Nanobody design against GrlR

The target was GrlR, a negative regulator of type III secretion, from Geothermobacter hydrogeniphilus.

Target sequence: MIEGLWTGEWDSTVLGQSGEGAGVFIFRDGRIYGGSARYYFFGEYHLAGEQVRATLLISHYSGPPSGLLGPVDEGQICLVGTLAGDEMVLKTGEQDEAFSLAARLVKRTGISR

Starting nanobody, numbered sequentially: QVKLQESGGGLVQPGESLTLSCAVSVRIFRILVLGWYRQAPGKQREMVASISSRGYTEYLDSVKGRFTVSRDNTKNTVKLQMNSLKPEDTAIYYCNAYANRRTRYEQYWGQGTQVTVSS

The predicted pose of the binder on its target:
């Protein structure tokens, strides 16, 4: 089941600046909400079998912009990848010239209530 | 569909100042970061200064305190104020825009303007 509380770690490259980070995400009812120390996230996902597609809006809220979006304050990204049990790998899959991101997520708990 | 045109380059003496300007014409795309890069003969292009849509700036270490990047959203321009110029600053300076349309991201470059600081 994709629904749950997930932790994620990522590597990104935006405008030649490499970054890494970690954050917490909730997947529920086709929606994603999450955050890290510098960014908040929200968006949508679609699961077809083991294939995951997600569109996330990512916005800087704290400290200097760095890590996830490099020098960019806010962006919308498309991620594709696979779900395997309590693990999920997502990455930018399209021809983005100056932006790449790869994330590895682990489900920590299901969502009850 | 982003077009960039630099101006303001020229020949100056050490210690003098120049202001580079870049006119930005954009359709469909949203500009995320504007910046200035430079390339001296035989060297790789390097980022000099950048400014985000919210005004967050970043500078090459060797120009900090001497160069200032700013943007004017009303006139759709980005400027680089270059003070205390040194012969090592001699290069072609390029305006750069990082822009997106939905989830598609692209960089756009100007044609460049020569800055020469006499030795």
């Amino acid at each position: 089941m994709i629904e749950g509380l997930w932790t994620g770690e990522w590597d990104s490259t935006v405008l030649g600046q490499s970054g890494e980070g970690a954050g917490v995400f909730i997947f529920r009812d086709g929606r994603i909400y999450g955050g890290s120390a510098r960014y908040y996230f929200f968006g949508e996902y679609h699961l077809a079998g083991e294939q995951v597609r997600a569109t996330l809006l990512i916005s800087h809220y704290s400290g200097p912009p760095s890590g996830l979006l490099g020098p960019v304050d806010e962006g919308q990204i498309c991620l594709v990848g696979t779900l395997a049990g309590d693990e999920m790998v997502l990455k930018t899959g399209e021809q983005d010239e100056a932006f790449s991101l790869a994330a590895r997520l682990v489900k920590r708990t299901g969502i009850s209530r | 569909q982003v077009k960039l045109q630099e101006s303001g380059g020229g020949l100056v003496q050490p210690g003098e100042s120049l202001t580079l300007s870049c006119a930005v014409s954009v359709r469909i795309f949203r500009i995320l970061v504007l910046g200035w890069y430079r390339q001296a003969p035989g060297k790789q292009r390097e980022m000099v200064a950048s400014i985000s849509s919210r005004g967050y700036t970043e500078y090459l270490d060797s120009v900090k305190g001497r160069f200032t990047v700013s943007r004017d959203n009303t006139k759709n321009t980005v400027k680089l104020q270059m003070n205390s110029l040194k012969p090592e600053d001699t290069a072609i300076y390029y305006c750069n825009a990082y822009a997106n349309r939905r989830t598609r991201y692209e960089q756009y470059w100007g044609q460049g303007t020569q800055v020469t600081v006499s030795s």

All structures and outcomes here are computed predictions, and none was measured in a lab.

Trial 1 made the swap V33W in CDR1, and the design ranked far worse. V33 had nestled against the target's L15, P71 and V72, whereas the variant could not be placed reliably. Tryptophan was probably too bulky for this hydrophobic spot, and the starting design stayed the reference.

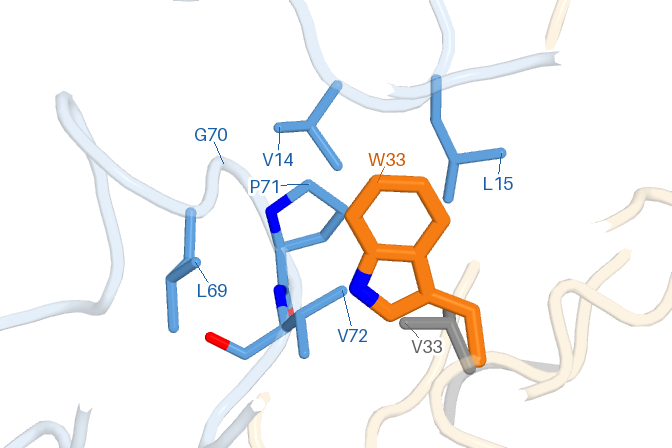
V33W laid onto the earlier pose near target V14, L15, P71 and V72, with the old side chain gray, the new one orange and target residues blue. In every panel, a dashed line is a polar contact in that particular model; the text goes by what most predictions agree on, which may be fewer bonds.

In trial 2, R102L in CDR3 was predicted to impair binding. R102 had only grazed the target's Q76, yet with leucine the binding mode became uncertain. So light a contact does not explain the loss.

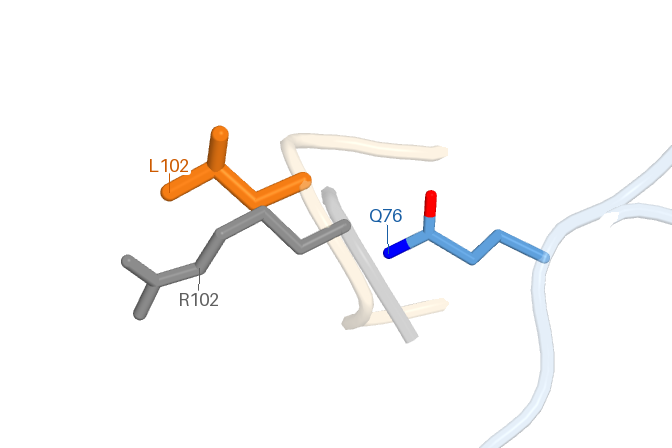
R102L beside target Q76.

Trial 3, R54H in CDR2, underperformed in silico. R54 had hydrogen-bonded to the target's S59 and H60 backbone, formed a salt bridge with E74, and lain against D73, which its own backbone also bonded. The variant had no dependable placement, plausibly because histidine, shorter and mostly uncharged, could not span this network.

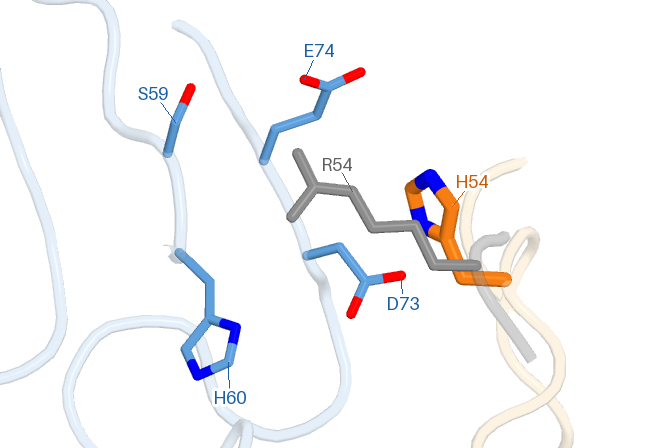
R54H with target S59, H60, D73 and E74.

With Y98F in CDR3, trial 4 saw predicted affinity rise. Phenylalanine kept the tyrosine's contacts with target V14, L15, V72 and A98 and also reached target F99. This nonpolar patch seems to suit a ring with no hydroxyl to bury. The variant became the reference.

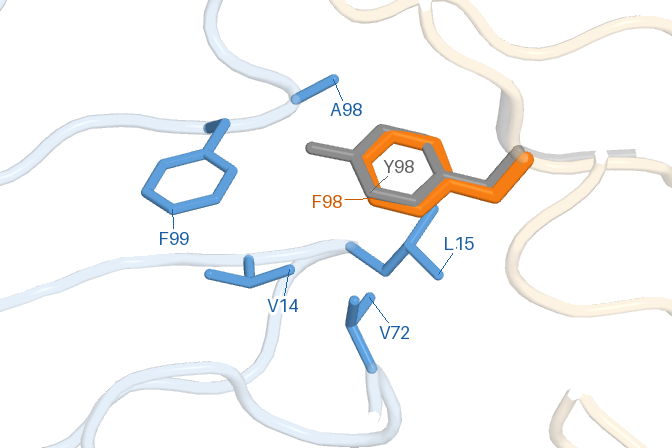
Y98F among target V14, L15, V72, A98 and F99.

Trial 5 combined R54N/Y56N/T103D and was predicted to be severely damaging. It removed R54's polar network, Y56's contact with target P65, and T103's fit against target Q76, I77 and C78. No convincing complex emerged, and the loss cannot be pinned on one swap.

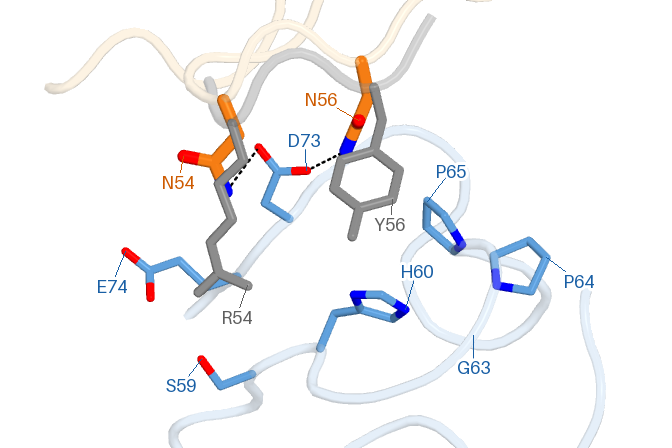
R54N and Y56N near target S59, H60, P65, D73 and E74.

Trial 6, S52Y/F98Y/R104Y, ranked much worse. S52 had hydrogen-bonded to target D73, F98 had occupied the nonpolar patch, and R104 had made no lasting contact. The variant's position was unresolved. Restoring Y98 undid the earlier gain, and a ring at 52 may have crowded D73, but the effects were not separated.

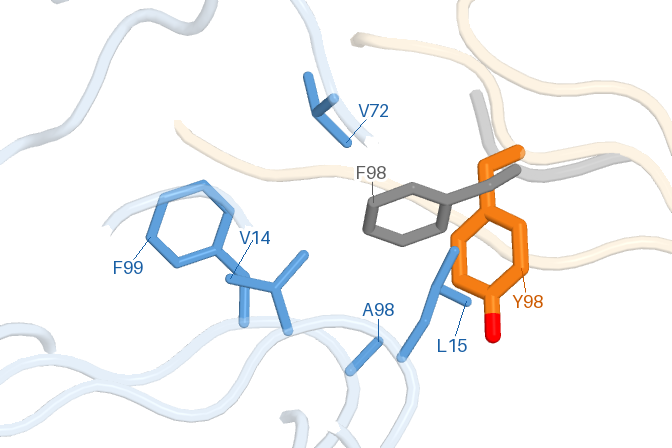
F98Y laid onto the earlier pose, with target V14, L15, V72, A98 and F99.

Predicted affinity fell in trial 7 with Y56L in CDR2. Both side chains touched target P65, so the contacts offer no clear reason. Leucine may simply cover the proline less well than a flat ring does.

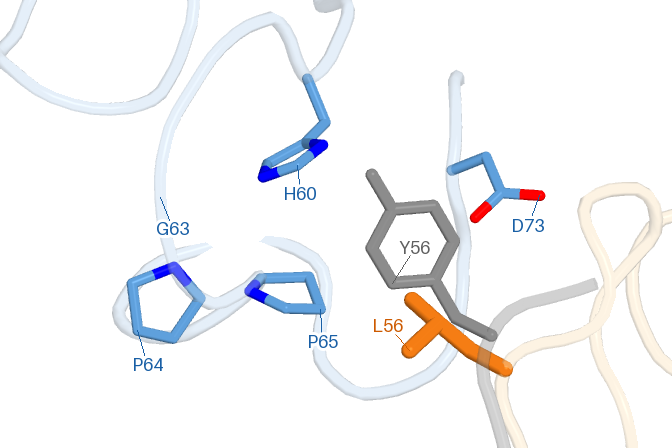
Y56L near target H60, P64 and P65.

In trial 8, L32F/F98D/Y105F underperformed badly in silico. L32 had rested on target V72, while Y105 had bonded to the target's Q76 backbone and touched F99. The variant found no settled arrangement. A charged aspartate in F98's hydrophobic site is a likely culprit, though it was not tested alone.

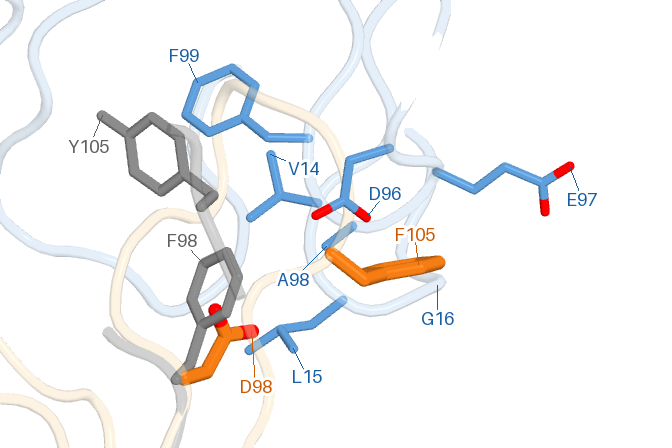
F98D and Y105F laid onto the earlier pose, near target V14, L15, D96, A98 and F99.

Trial 9, R54G/Y56F/F98N, was predicted to impair binding sharply. Glycine deleted the side chain that reached target S59, H60 and E74, asparagine put a polar group into the nonpolar patch, and the ring against target P65 lost its hydroxyl. Either of the first two could account for the lack of a credible complex.

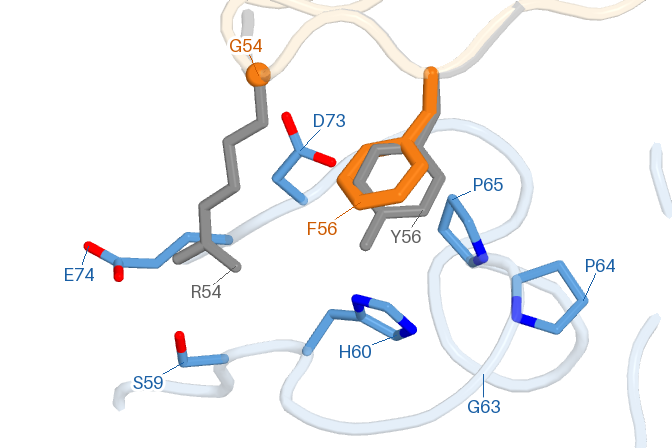
R54G and Y56F laid onto the earlier pose, near target S59, H60, P65, D73 and E74.

Trial 10 tested S52K alone, and predicted affinity fell steeply. Serine had hydrogen-bonded to target D73, and with lysine the nanobody could not be positioned with confidence. Although the charge complements aspartate, there was probably no room for so long a side chain.

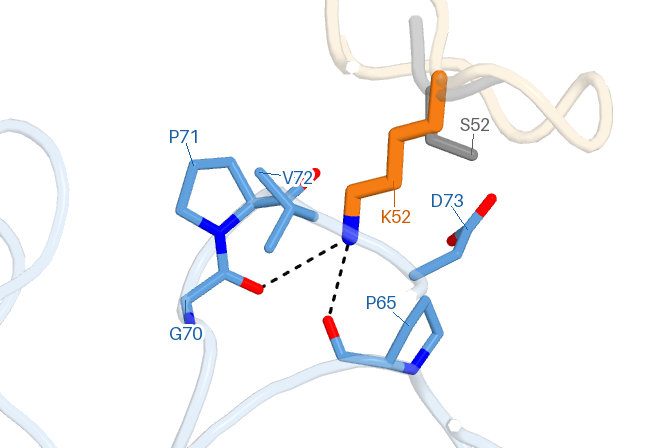
S52K near target P71, V72 and D73.

F98L, in trial 11, ranked worse. Of the target residues phenylalanine had touched, leucine kept L15 but lost V14, V72, A98 and F99. Hydrophobicity alone was apparently not enough without the ring's breadth.

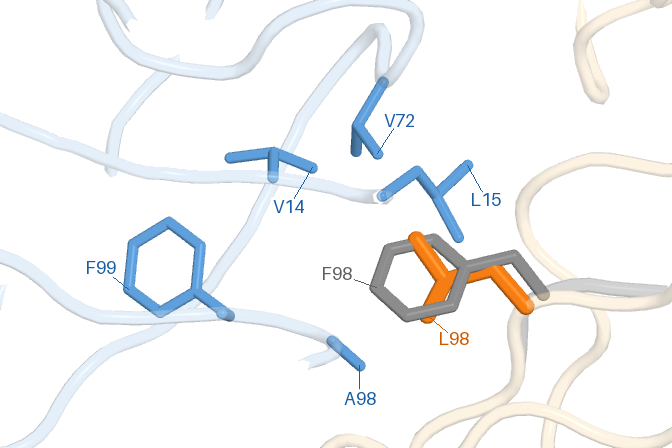
F98L with target V14, L15, V72, A98 and F99.

Trial 12, V33F/F98M/Q107F, was predicted to be highly damaging. All three original residues had touched target L15, and the variant gave no trustworthy binding mode. Adding two rings while removing the one at 98 may have spoiled the fit around that leucine.

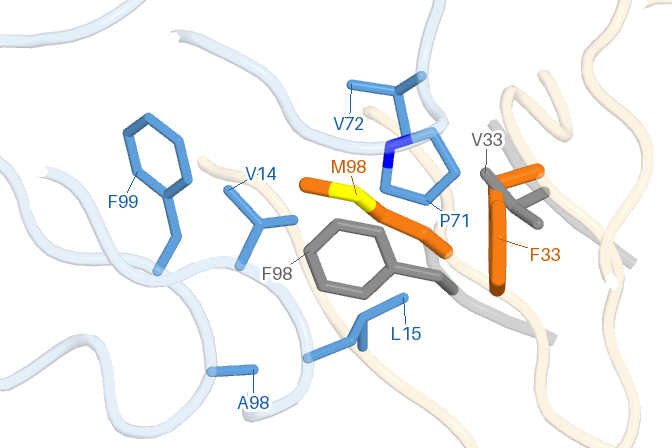
F98M and V33F near target V14, L15, P71, V72 and F99.

In trial 13, E58T in CDR2 was predicted to be tolerated. The glutamate's hydrogen bond to target Q17 disappeared and threonine made no steady contact, suggesting that the bond contributed little. The reference kept E58.

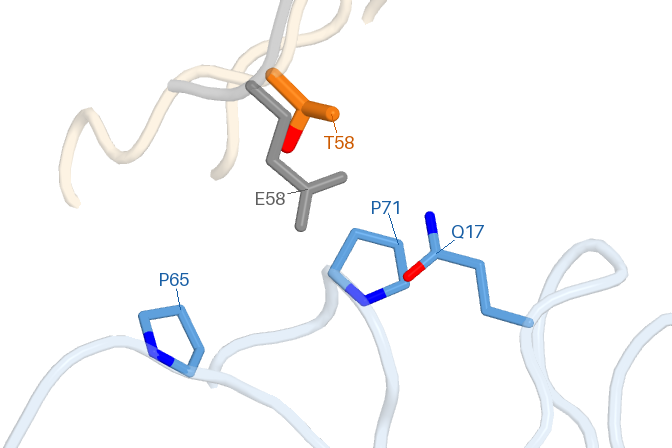
E58T near target Q17, P65 and P71.

Trial 14 introduced V33L, which was predicted to improve binding. Valine had touched target L15, P71 and V72, whereas leucine touched only P71, so the contacts do not explain the gain. A slightly longer aliphatic chain may fit where tryptophan was too large. This design became the reference.

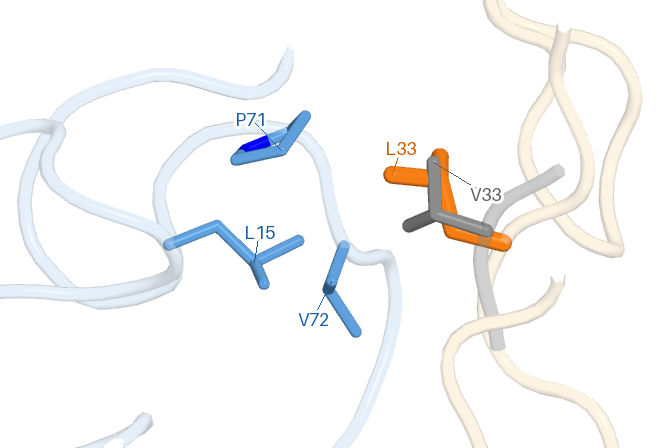
V33L with target L15, P71 and V72.

Y105F in CDR3 ranked about level with the reference in trial 15. The hydrogen bond to the target's Q76 backbone was lost, but phenylalanine kept target F99, added I77 and bonded to D96 through its backbone. Meanwhile, the nanobody's N100 took up a bond to the Q76 backbone and its L32 reached target E74. These shifts may have cancelled out, and the swap was not kept.

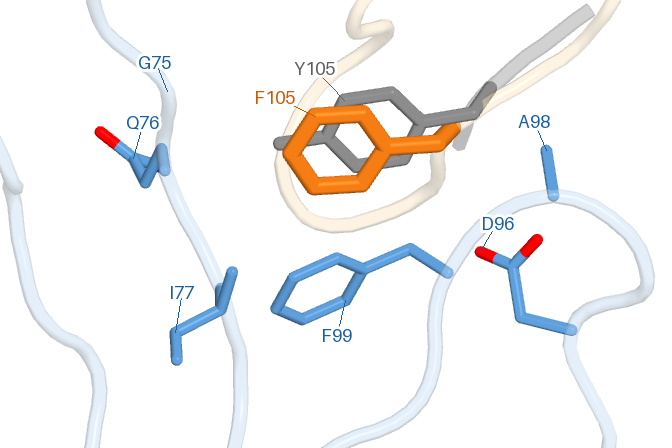
Y105F near target Q76, I77, D96 and F99.

Trial 16, Y56R/N100Q/Y105F, outperformed the reference in silico. N100 had only brushed target Q76, but the longer glutamine lay against it and hydrogen-bonded to its backbone, perhaps standing in for the tyrosine hydroxyl. F105 made the same contacts as in trial 15. R56 kept target P65 but lost the contact Y56 had by then made with H60, and the nanobody's R54 regained its salt bridge with target E74. Since Y105F alone was neutral, the gain probably needed at least one of the other swaps. All three entered the new reference.

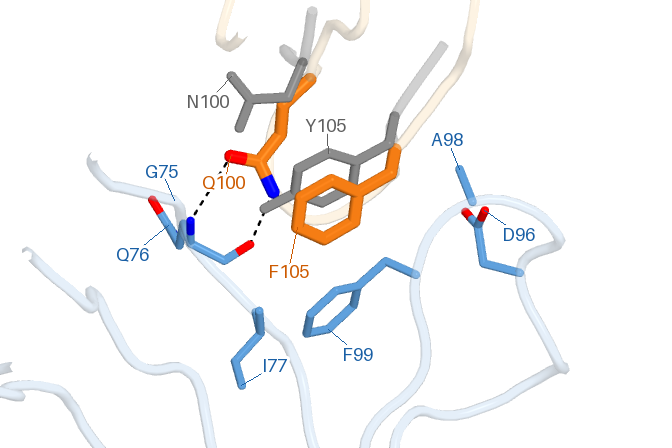
Y105F and N100Q near target Q76, I77, D96 and F99.

In trial 17, S52G was predicted to impair binding. Glycine lost serine's hydrogen bond to target D73 and hardly met that residue, and the neighbouring S53 lost a bond to it too. The hydroxyl at 52 seems to help hold CDR2 against the aspartate.

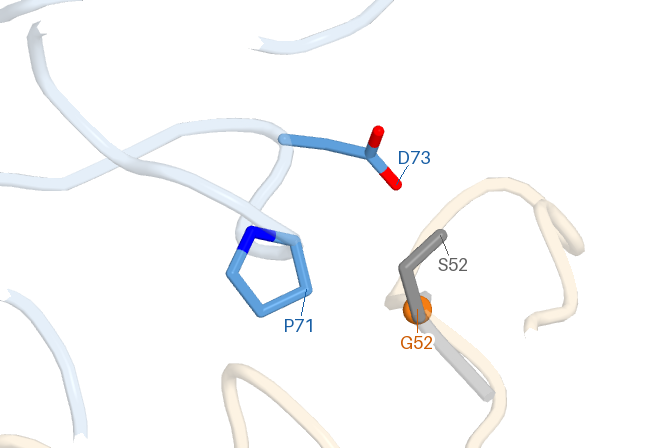
S52G beside target P71 and D73.

Trial 18, S53T, left predicted affinity essentially unchanged. Threonine kept both the backbone and side-chain hydrogen bonds to target D73, so its extra methyl apparently mattered little. S53 was retained.

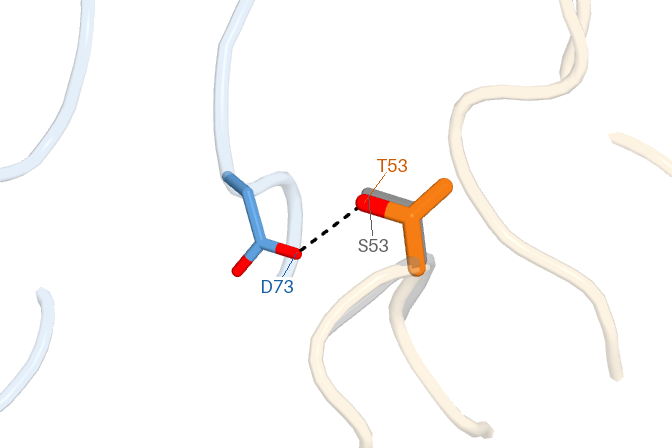
S53T beside target D73.

The best design overall was that of trial 16, carrying V33L/Y56R/Y98F/N100Q/Y105F. It ranked far better than the start, and its interface was predicted with confidence.

Final sequence: QVKLQESGGGLVQPGESLTLSCAVSVRIFRILLLGWYRQAPGKQREMVASISSRGRTEYLDSVKGRFTVSRDNTKNTVKLQMNSLKPEDTAIYYCNAFAQRRTRFEQYWGQGTQVTVSS

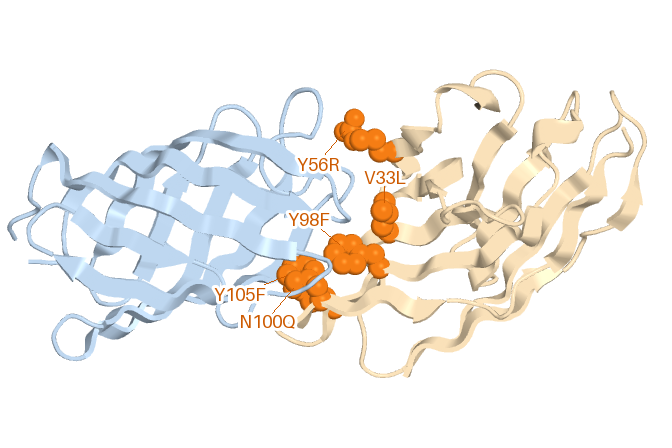
The final complex, with the target pale blue, the nanobody pale orange and side chains that differ from the start as orange spheres.

The predictions favored a polar grip on the target's acidic D73 and E74, alongside a close hydrophobic fit around its L15, P71, V72 and A98. On the nanobody, the grip called for serine at 52, serine or threonine at 53, and a long, positively charged arginine at 54, with R30 also pairing with target E74 in the final model. The hydrophobic side did best with phenylalanine at 98 and leucine at 33. Along target Q76 to C78 and F99, the favored design used Q100 for a backbone hydrogen bond, T103 for close contact and an aromatic ring at 105. Tyrosine at 56, or arginine as part of trial 16, covered target P65, while position 58 tolerated threonine.

The predictions argued against tryptophan at 33, lysine or glycine at 52, histidine at 54, and leucine at 56, 98 or 102. Charged or amide side chains at 98 also looked unfavorable, although they were tried only alongside other swaps.